# Substitutions in an antibody Fv against ribosomal protein eL20

The binder covers a mixed surface of helices and strands on eL20, a protein of the archaeal large ribosomal subunit. The helical part presents glutamates, leucines and arginines, while the strands offer isoleucines among polar side chains.

Target sequence: MSEIKIFRIIGNYMKNHKKYLFRKEVRALKEENALEKVLSQITSIGIFRRQISIQEIKEITLDEAQNYLIKELSE

Starting Fv: VH: EVQLQQSGAELVKPGASVKLSCTASGFTSTDRIIHWVKQRPEQGLEWIGRIETGSGKTRYDPKFQGKATITADTSSNSAYLQVSSLTSEDTAVYYCARQLGTTNILNYWGQGTSVTVSS VL: DIQMTQTTSSLSASLGDRVTISCRASQDISTSLNWYQQKPDGTVKLLIYYARILQSGVPSRFSGSGSGTDYSLTISNLEQEDVATYFCQQGYSSVVTFGGGTKLEIK

In silico complex, binder last:
Amino acid sequence: MSEIKIFRIIGNYMKNHKKYLFRKEVRALKEENALEKVLSQITSIGIFRRQISIQEIKEITLDEAQNYLIKELSE
Amino acid sequence: EVQLQQSGAELVKPGASVKLSCTASGFTSTDRIIHWVKQRPEQGLEWIGRIETGSGKTRYDPKFQGKATITADTSSNSAYLQVSSLTSEDTAVYYCARQLGTTNILNYWGQGTSVTVSS
Amino acid sequence: DIQMTQTTSSLSASLGDRVTISCRASQDISTSLNWYQQKPDGTVKLLIYYARILQSGVPSRFSGSGSGTDYSLTISNLEQEDVATYFCQQGYSSVVTFGGGTKLEIK
């Protein structure tokens, strides 16, 4: 359990009757931690957890990562 | 909207086989993990197994090994459960459910298919 | 196999009550514990995953807690729509198992 992994989390949240899609890539030791990071990022902008729908969680490789900061920090 | 639509109720004879379907809509990913769960009348939920629809890789509860066969067809976005050598113990509602992520979290469920095995 | 035990098979409570449903695993499952609601019509929905994370669309009066082998689901301010059977399920093992269920009724 010492290896840092990269997770891609895809979903949406509702705000002012509009649906906002998100795709977040985060570093974490395991999936539960990645979920908590993404949920916390979204709730920090005033969105309640019940408004957040998680559609997909996938462990990805460095080559699959599209977020520049994630690629930079993971090297 | 994510939805799992299951095939209709079945009335079948002992010794026969039945094949149930579960069709997904509203998903954007081609890779899915679909689980099958059995519930006998007035009883709890019993896991049968799962399939990774992209690879066809399966896993079963050992007590269903040889009894149940799970398959998938990516072109129709469907998973199937075949139950063979039917007996009265196979009378149940059968659910399909979609896995979220890499652990066995079942975040969307089909409506269930009732199978009645009658002599 | 990891056995999941819900010792209370049936629970009766009043509207507005706070109820707690317990679930015990035969071994440590590291918070890989999910809760499901099955309505009388057979409809099944995920409520809580990873012991405490609320599924989208689930009212905040539902909460989960626990670690190791002991877990619980709490429903605050009980409403008529909460009449259902509640199942815990471990996701830790490659062979999934469910608790026996706790049927909740309004008296």

Numbering runs sequentially along each chain. Binder residues are marked VH or VL, and unmarked residues belong to the target. Every structure and outcome here comes from computation, with no assay behind it. Each step modifies the current lead, meaning the best design so far.

## 1. VH L100Q

VH L100, in CDR-H3, rests against target I54 and I57. Suppose VH L100Q is present. Is the Fv predicted to become a poorer binder?

Yes, a much poorer one, with no reliable bound arrangement. A polar amide is probably a bad substitute for leucine against these hydrophobic side chains. The starting design remains the current lead.

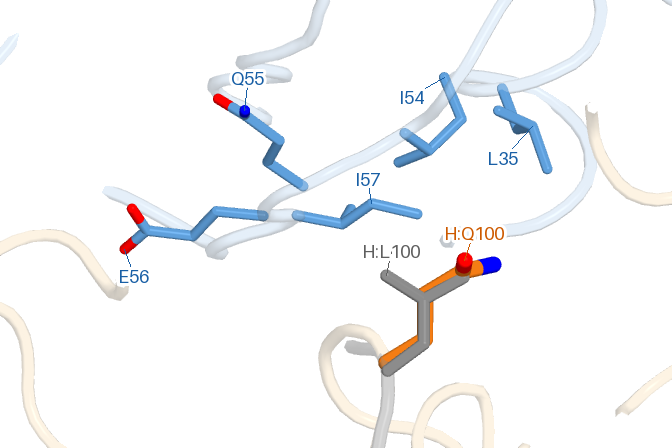
VH L100Q is shown with the old side chain in gray, the new one in orange, and target L35, I54, Q55, E56 and I57 in blue. Throughout, dashed lines are the polar contacts of just the one model drawn; the description keeps to bonds found in a majority of the models.

## 2. VH F27Y/VL Y49W

VH F27 has no lasting target contact, and framework residue VL Y49 grazes L35 and I54. True or false: VH F27Y/VL Y49W is predicted to bind less tightly than the current lead.

True, far less tightly, and both substitutions are dropped. The Fv cannot be placed with confidence. Tryptophan may crowd the interface, but its effect cannot be separated from the VH change.

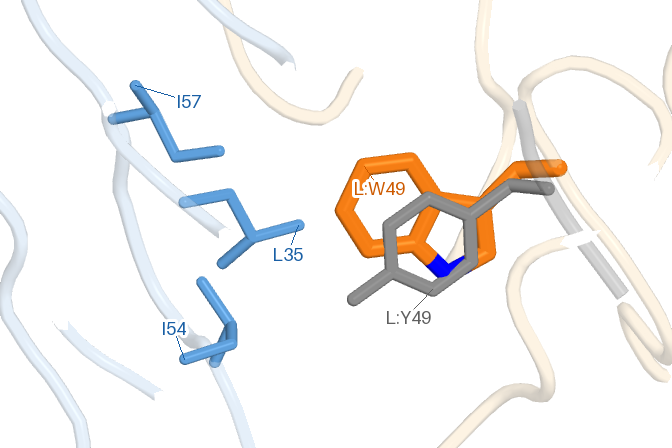
VL Y49W appears beside target L35, I54 and I57.

## 3. VH L100I/VL R52T

VH L100 lies against I54 and I57, while VL R52, in CDR-L2, forms a salt bridge with E32. How would you describe the impact of VH L100I/VL R52T on predicted binding?

Negative, most likely, so the current lead stays. No dependable complex emerges. Threonine cannot keep the charge pair, and isoleucine, branched nearer the backbone, may fit differently from leucine. Either could explain the loss.

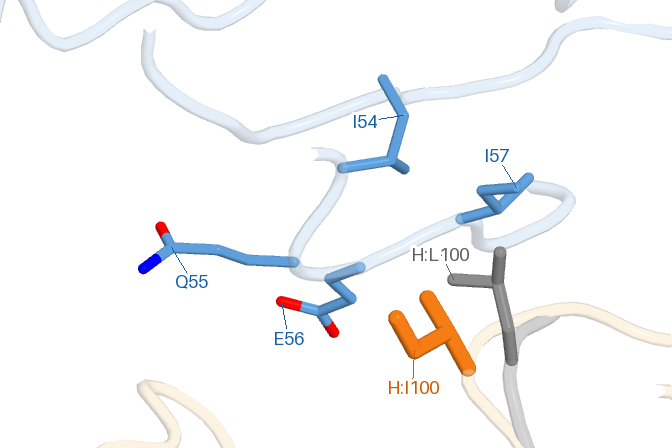
VH L100I is drawn with target I54, Q55, E56 and I57.

## 4. VL Y50K

VL Y50, in CDR-L2, hydrogen-bonds to E31 and lies across E31, E32 and L35. Is the VL Y50K variant expected to bind more tightly than the current lead?

No; predicted binding is far weaker, and lysine is rejected. The bound geometry becomes uncertain. Although a positive charge might seem suited to glutamates, it apparently cannot replace the broad packing face and hydroxyl of tyrosine.

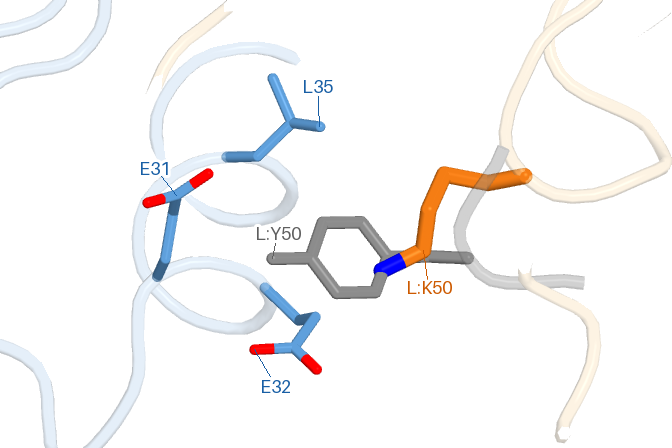
VL Y50K is shown with target E31, E32 and L35.

## 5. VH S29R/VH G101T/VL S56V

VH S29 brushes E56, VH G101 lightly contacts E31 and I57, and VL S56 sits against S53. Hypothetically, would VH S29R/VH G101T/VL S56V make modelled binding worse or better?

Much worse, and none is kept. Without a trustworthy complex the cause is unclear, though all three substitutions add bulk close to the target and could crowd it.

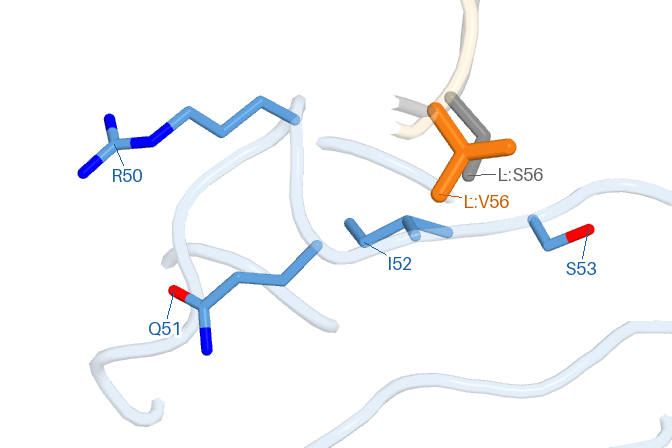
VL S56V appears with target R50, Q51, I52 and S53.

## 6. VH T30N/VH T103G

VH T30, in CDR-H1, makes no consistent target contact, and VH T103, in CDR-H3, just reaches E31. Suppose VH T30N/VH T103G is present. Is the Fv expected to become a poorer binder?

No, a better one, and this variant becomes the current lead. VH N30 still lacks a lasting contact and VH G103 still only grazes E31, so the contacts do not explain the gain. Glycine might let the loop settle more easily, but neither substitution is tested alone.

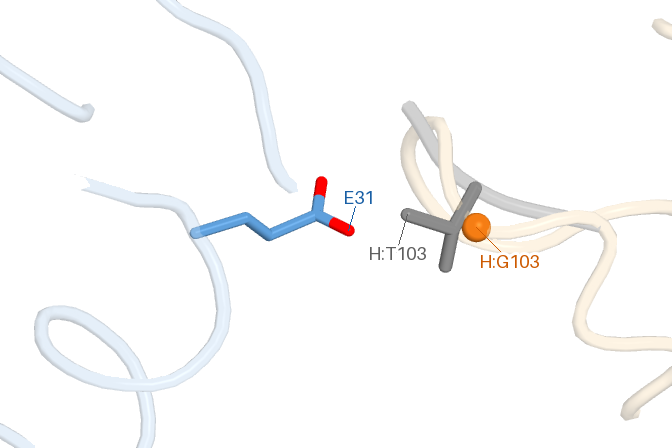
VH T103G is drawn beside target E31.

## 7. VL T31D/VL Y50N

VL T31, in CDR-L1, hydrogen-bonds to E32, and VL Y50 covers E31, E32 and L35. True or false: VL T31D/VL Y50N is computed to bind less tightly than the current lead.

True, by a wide margin, and the pair is discarded. No convincing placement results. Aspartate may be repelled by the target's glutamates, while asparagine gives up the aromatic ring.

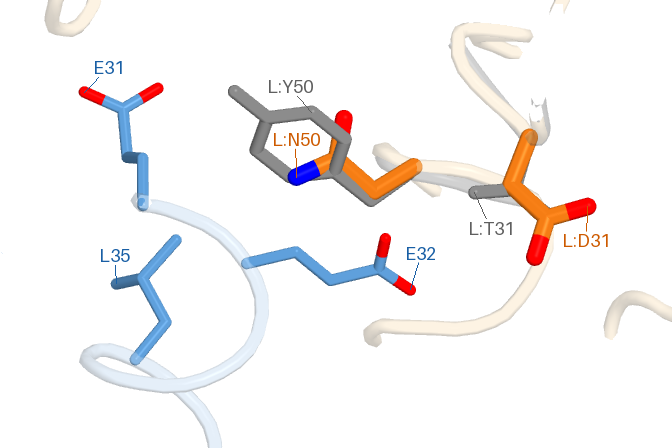
VL T31D/VL Y50N is laid onto the earlier design's pose, with target E31, E32 and L35.

## 8. VL Y50Q

VL Y50 supplies both a hydrogen bond to E31 and packing along the target helix. What impact is VL Y50Q predicted to have on binding?

Strongly negative, most likely, so tyrosine stays. The complex is again poorly defined. Glutamine can donate hydrogen bonds, as can lysine and asparagine, which suggests that this ability alone is not enough here.

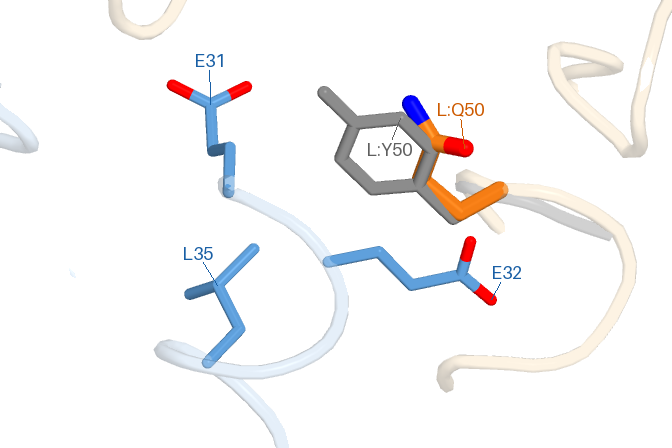
VL Y50Q is overlaid on the earlier design's pose beside target E31, E32 and L35.

## 9. VL I53R/VL V96A

VL I53, in CDR-L2, nestles against L35 and E36, whereas VL V96, in CDR-L3, has no regular target partner. Does VL I53R/VL V96A bind more tightly than the current lead in the prediction?

No; computed binding is much weaker, with no settled orientation, and neither substitution is retained. Arginine could pair with E36 in principle but may spoil the hydrophobic contact with L35. Alanine could also disturb the Fv's own packing.

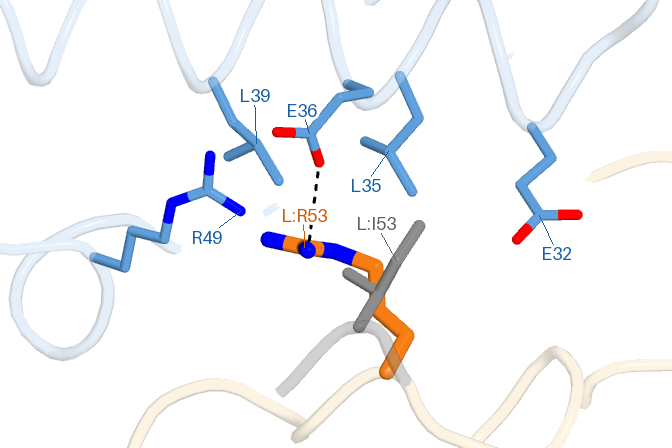
VL I53R is shown with target E32, L35, E36, L39 and R49.

## 10. VH N107L/VL T31S

VH N107, in CDR-H3, skims I54, and VL T31 hydrogen-bonds to E32. Would VH N107L/VL T31S make predicted binding worse or better?

Neither better nor worse, and the current lead is unchanged. VH L107 still only skims I54, while VL S31 keeps a faint contact with E32 but loses the hydrogen bond. That bond may be dispensable, unless the substitutions offset each other.

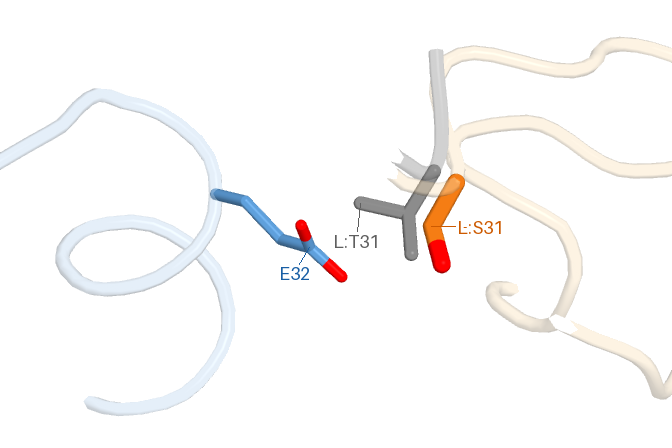
VL T31S appears next to target E32.

## 11. VH T28I/VH T102K/VL S56G

VH T28, in CDR-H1, hydrogen-bonds to E56, VH T102 makes a backbone hydrogen bond to E31, and VL S56 leans on S53. Suppose VH T28I/VH T102K/VL S56G is present. Is a poorer binder predicted?

No, a better one, and all three pass into the current lead. VH I28 trades the hydrogen bond for packing against I10 and Q55. VH K102 keeps the backbone bond, and VL G56 lightly touches R49, R50, I52 and S53. The new packing may help, as may a positive charge near the acidic helix, but this step isolates neither.

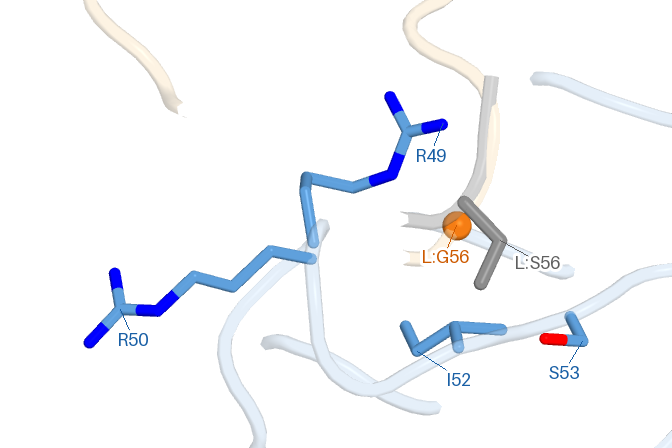
VL S56G is drawn with target R49, R50, I52 and S53.

## 12. VH I28L/VH G103D

VH I28 rests on I10 and Q55, and VH G103 grazes E31. True or false: VH I28L/VH G103D is expected to bind less tightly than the current lead.

True, much less tightly, and both are dropped. No credible complex is obtained. Aspartate plausibly repels E31 and restricts the loop, although leucine's different shape may also contribute.

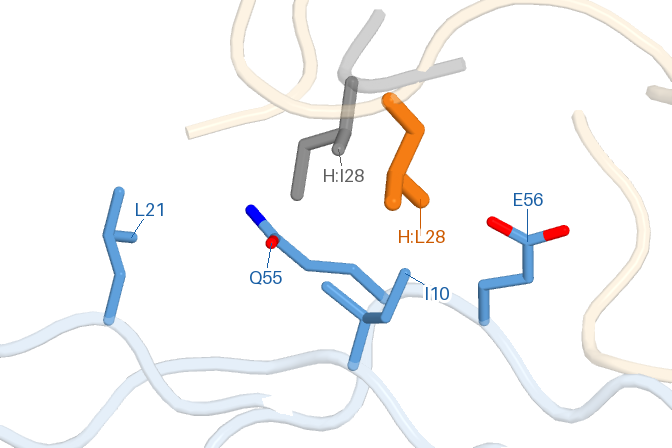
VH I28L is shown with target I10, L21, Q55 and E56.

## 13. VL G56S

VL G56, in CDR-L2, makes only glancing contact with R49, R50, I52 and S53. How would you describe the impact of the reversion VL G56S on computed binding?

Negligible, most likely, so glycine stays. Serine packs against S53 and hydrogen-bonds to the backbone of R50 without evident benefit. The gain in step 11 therefore probably comes from one or both VH substitutions.

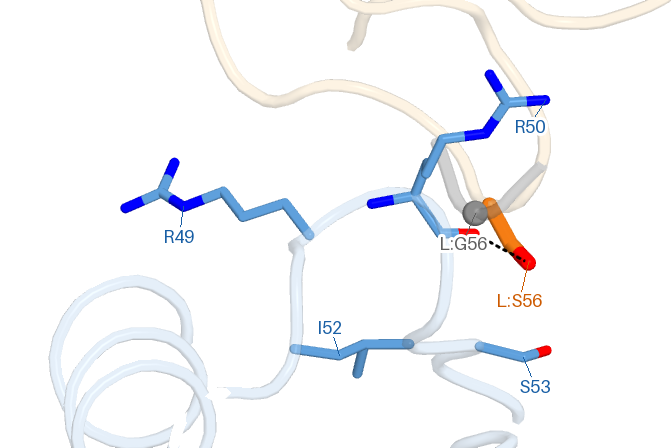
VL G56S appears beside target R49, R50, I52 and S53.

## 14. VH S29F/VH I105L/VL Y50F

VH S29 now hydrogen-bonds to E56, VH I105 brushes E31, and VL Y50 bonds to E31 while covering the helix. Is VH S29F/VH I105L/VL Y50F predicted to bind more tightly than the current lead?

No; modelled binding is far weaker, the placement is uncertain, and the variant is set aside. Both phenylalanines remove hydroxyls that bond to glutamates. The ring alone may be insufficient at VL position 50, but the accompanying substitutions leave that unproven.

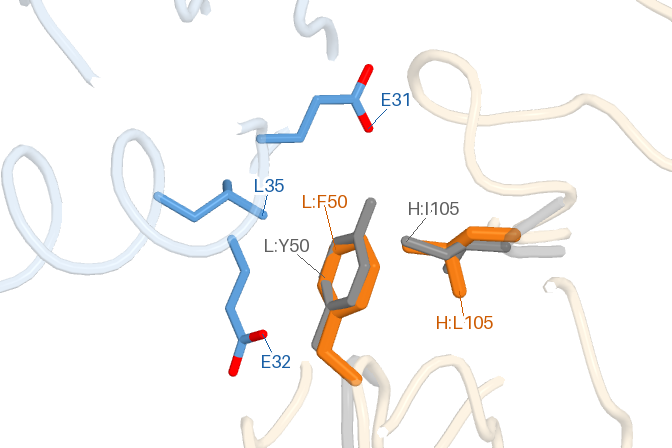
VL Y50F and VH I105L are drawn with target E31, E32 and L35.

## 15. VH N107Q

VH N107 only just reaches I54. Hypothetically, would VH N107Q make predicted binding worse or better?

Better, and glutamine is carried forward. VH Q107 hydrogen-bonds to the backbone of I54. Its extra methylene probably brings the amide within reach of the strand, whereas asparagine falls short and the leucine of step 10 has no polar group to offer.

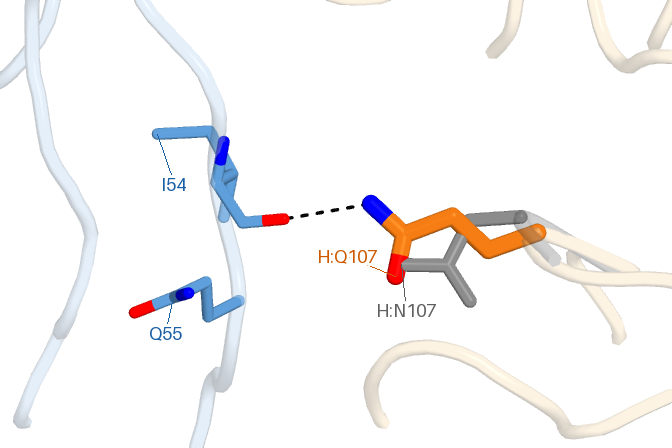
VH N107Q is shown beside target I54 and Q55.

## What this target wants from a binder

The best design carries VH T28I/VH T30N/VH T102K/VH T103G/VH N107Q/VL S56G and is predicted to bind far better than the start, through a confidently modelled interface.

Final Fv: VH: EVQLQQSGAELVKPGASVKLSCTASGFISNDRIIHWVKQRPEQGLEWIGRIETGSGKTRYDPKFQGKATITADTSSNSAYLQVSSLTSEDTAVYYCARQLGKGNILQYWGQGTSVTVSS VL: DIQMTQTTSSLSASLGDRVTISCRASQDISTSLNWYQQKPDGTVKLLIYYARILQGGVPSRFSGSGSGTDYSLTISNLEQEDVATYFCQQGYSSVVTFGGGTKLEIK

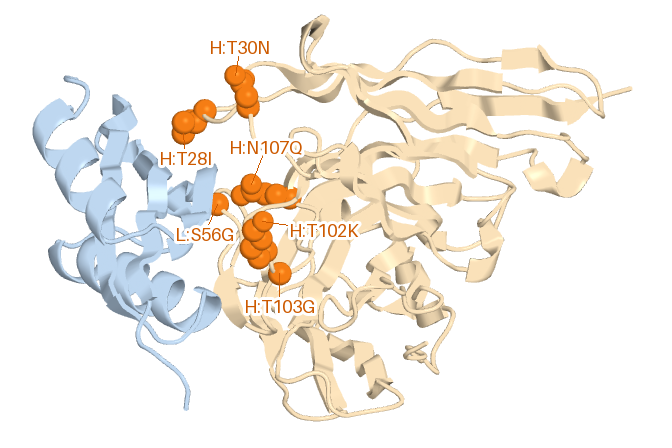
The whole final complex shows the target in pale blue and the binder in pale orange, with side chains that differ from the start as orange spheres.

Along the acidic helix, the predictions favor tyrosine at VL position 50, combining packing with a bond to E31. In the best design, VL Y49 and VL I53 add nonpolar contact with L35, and the positive VL R52 pairs with E32 and E36. VH K102 and the small VH G103 hold E31 through their backbones.

Along the strands, they favor hydrophobic packing beside hydrogen bonds. VH L100 covers I54, E56 and I57, and VH I28 meets I10 and Q55. The long polar side chains of VH R98 and VH Q107 reach the backbones of Q55 and I54 respectively, while VH S29 bonds to E56. Nearby, VL G57 bonds backbone to backbone with R50, and VL position 56 accepts glycine or serine.

The predictions argue most directly against glutamine at VH position 100 and against lysine or glutamine at VL position 50. Less certainly, since these changes come in combinations, they discourage acidic residues near E31 and E32, loss of VL R52 or VL I53, and added bulk at VH S29, VH G101 or VL Y49.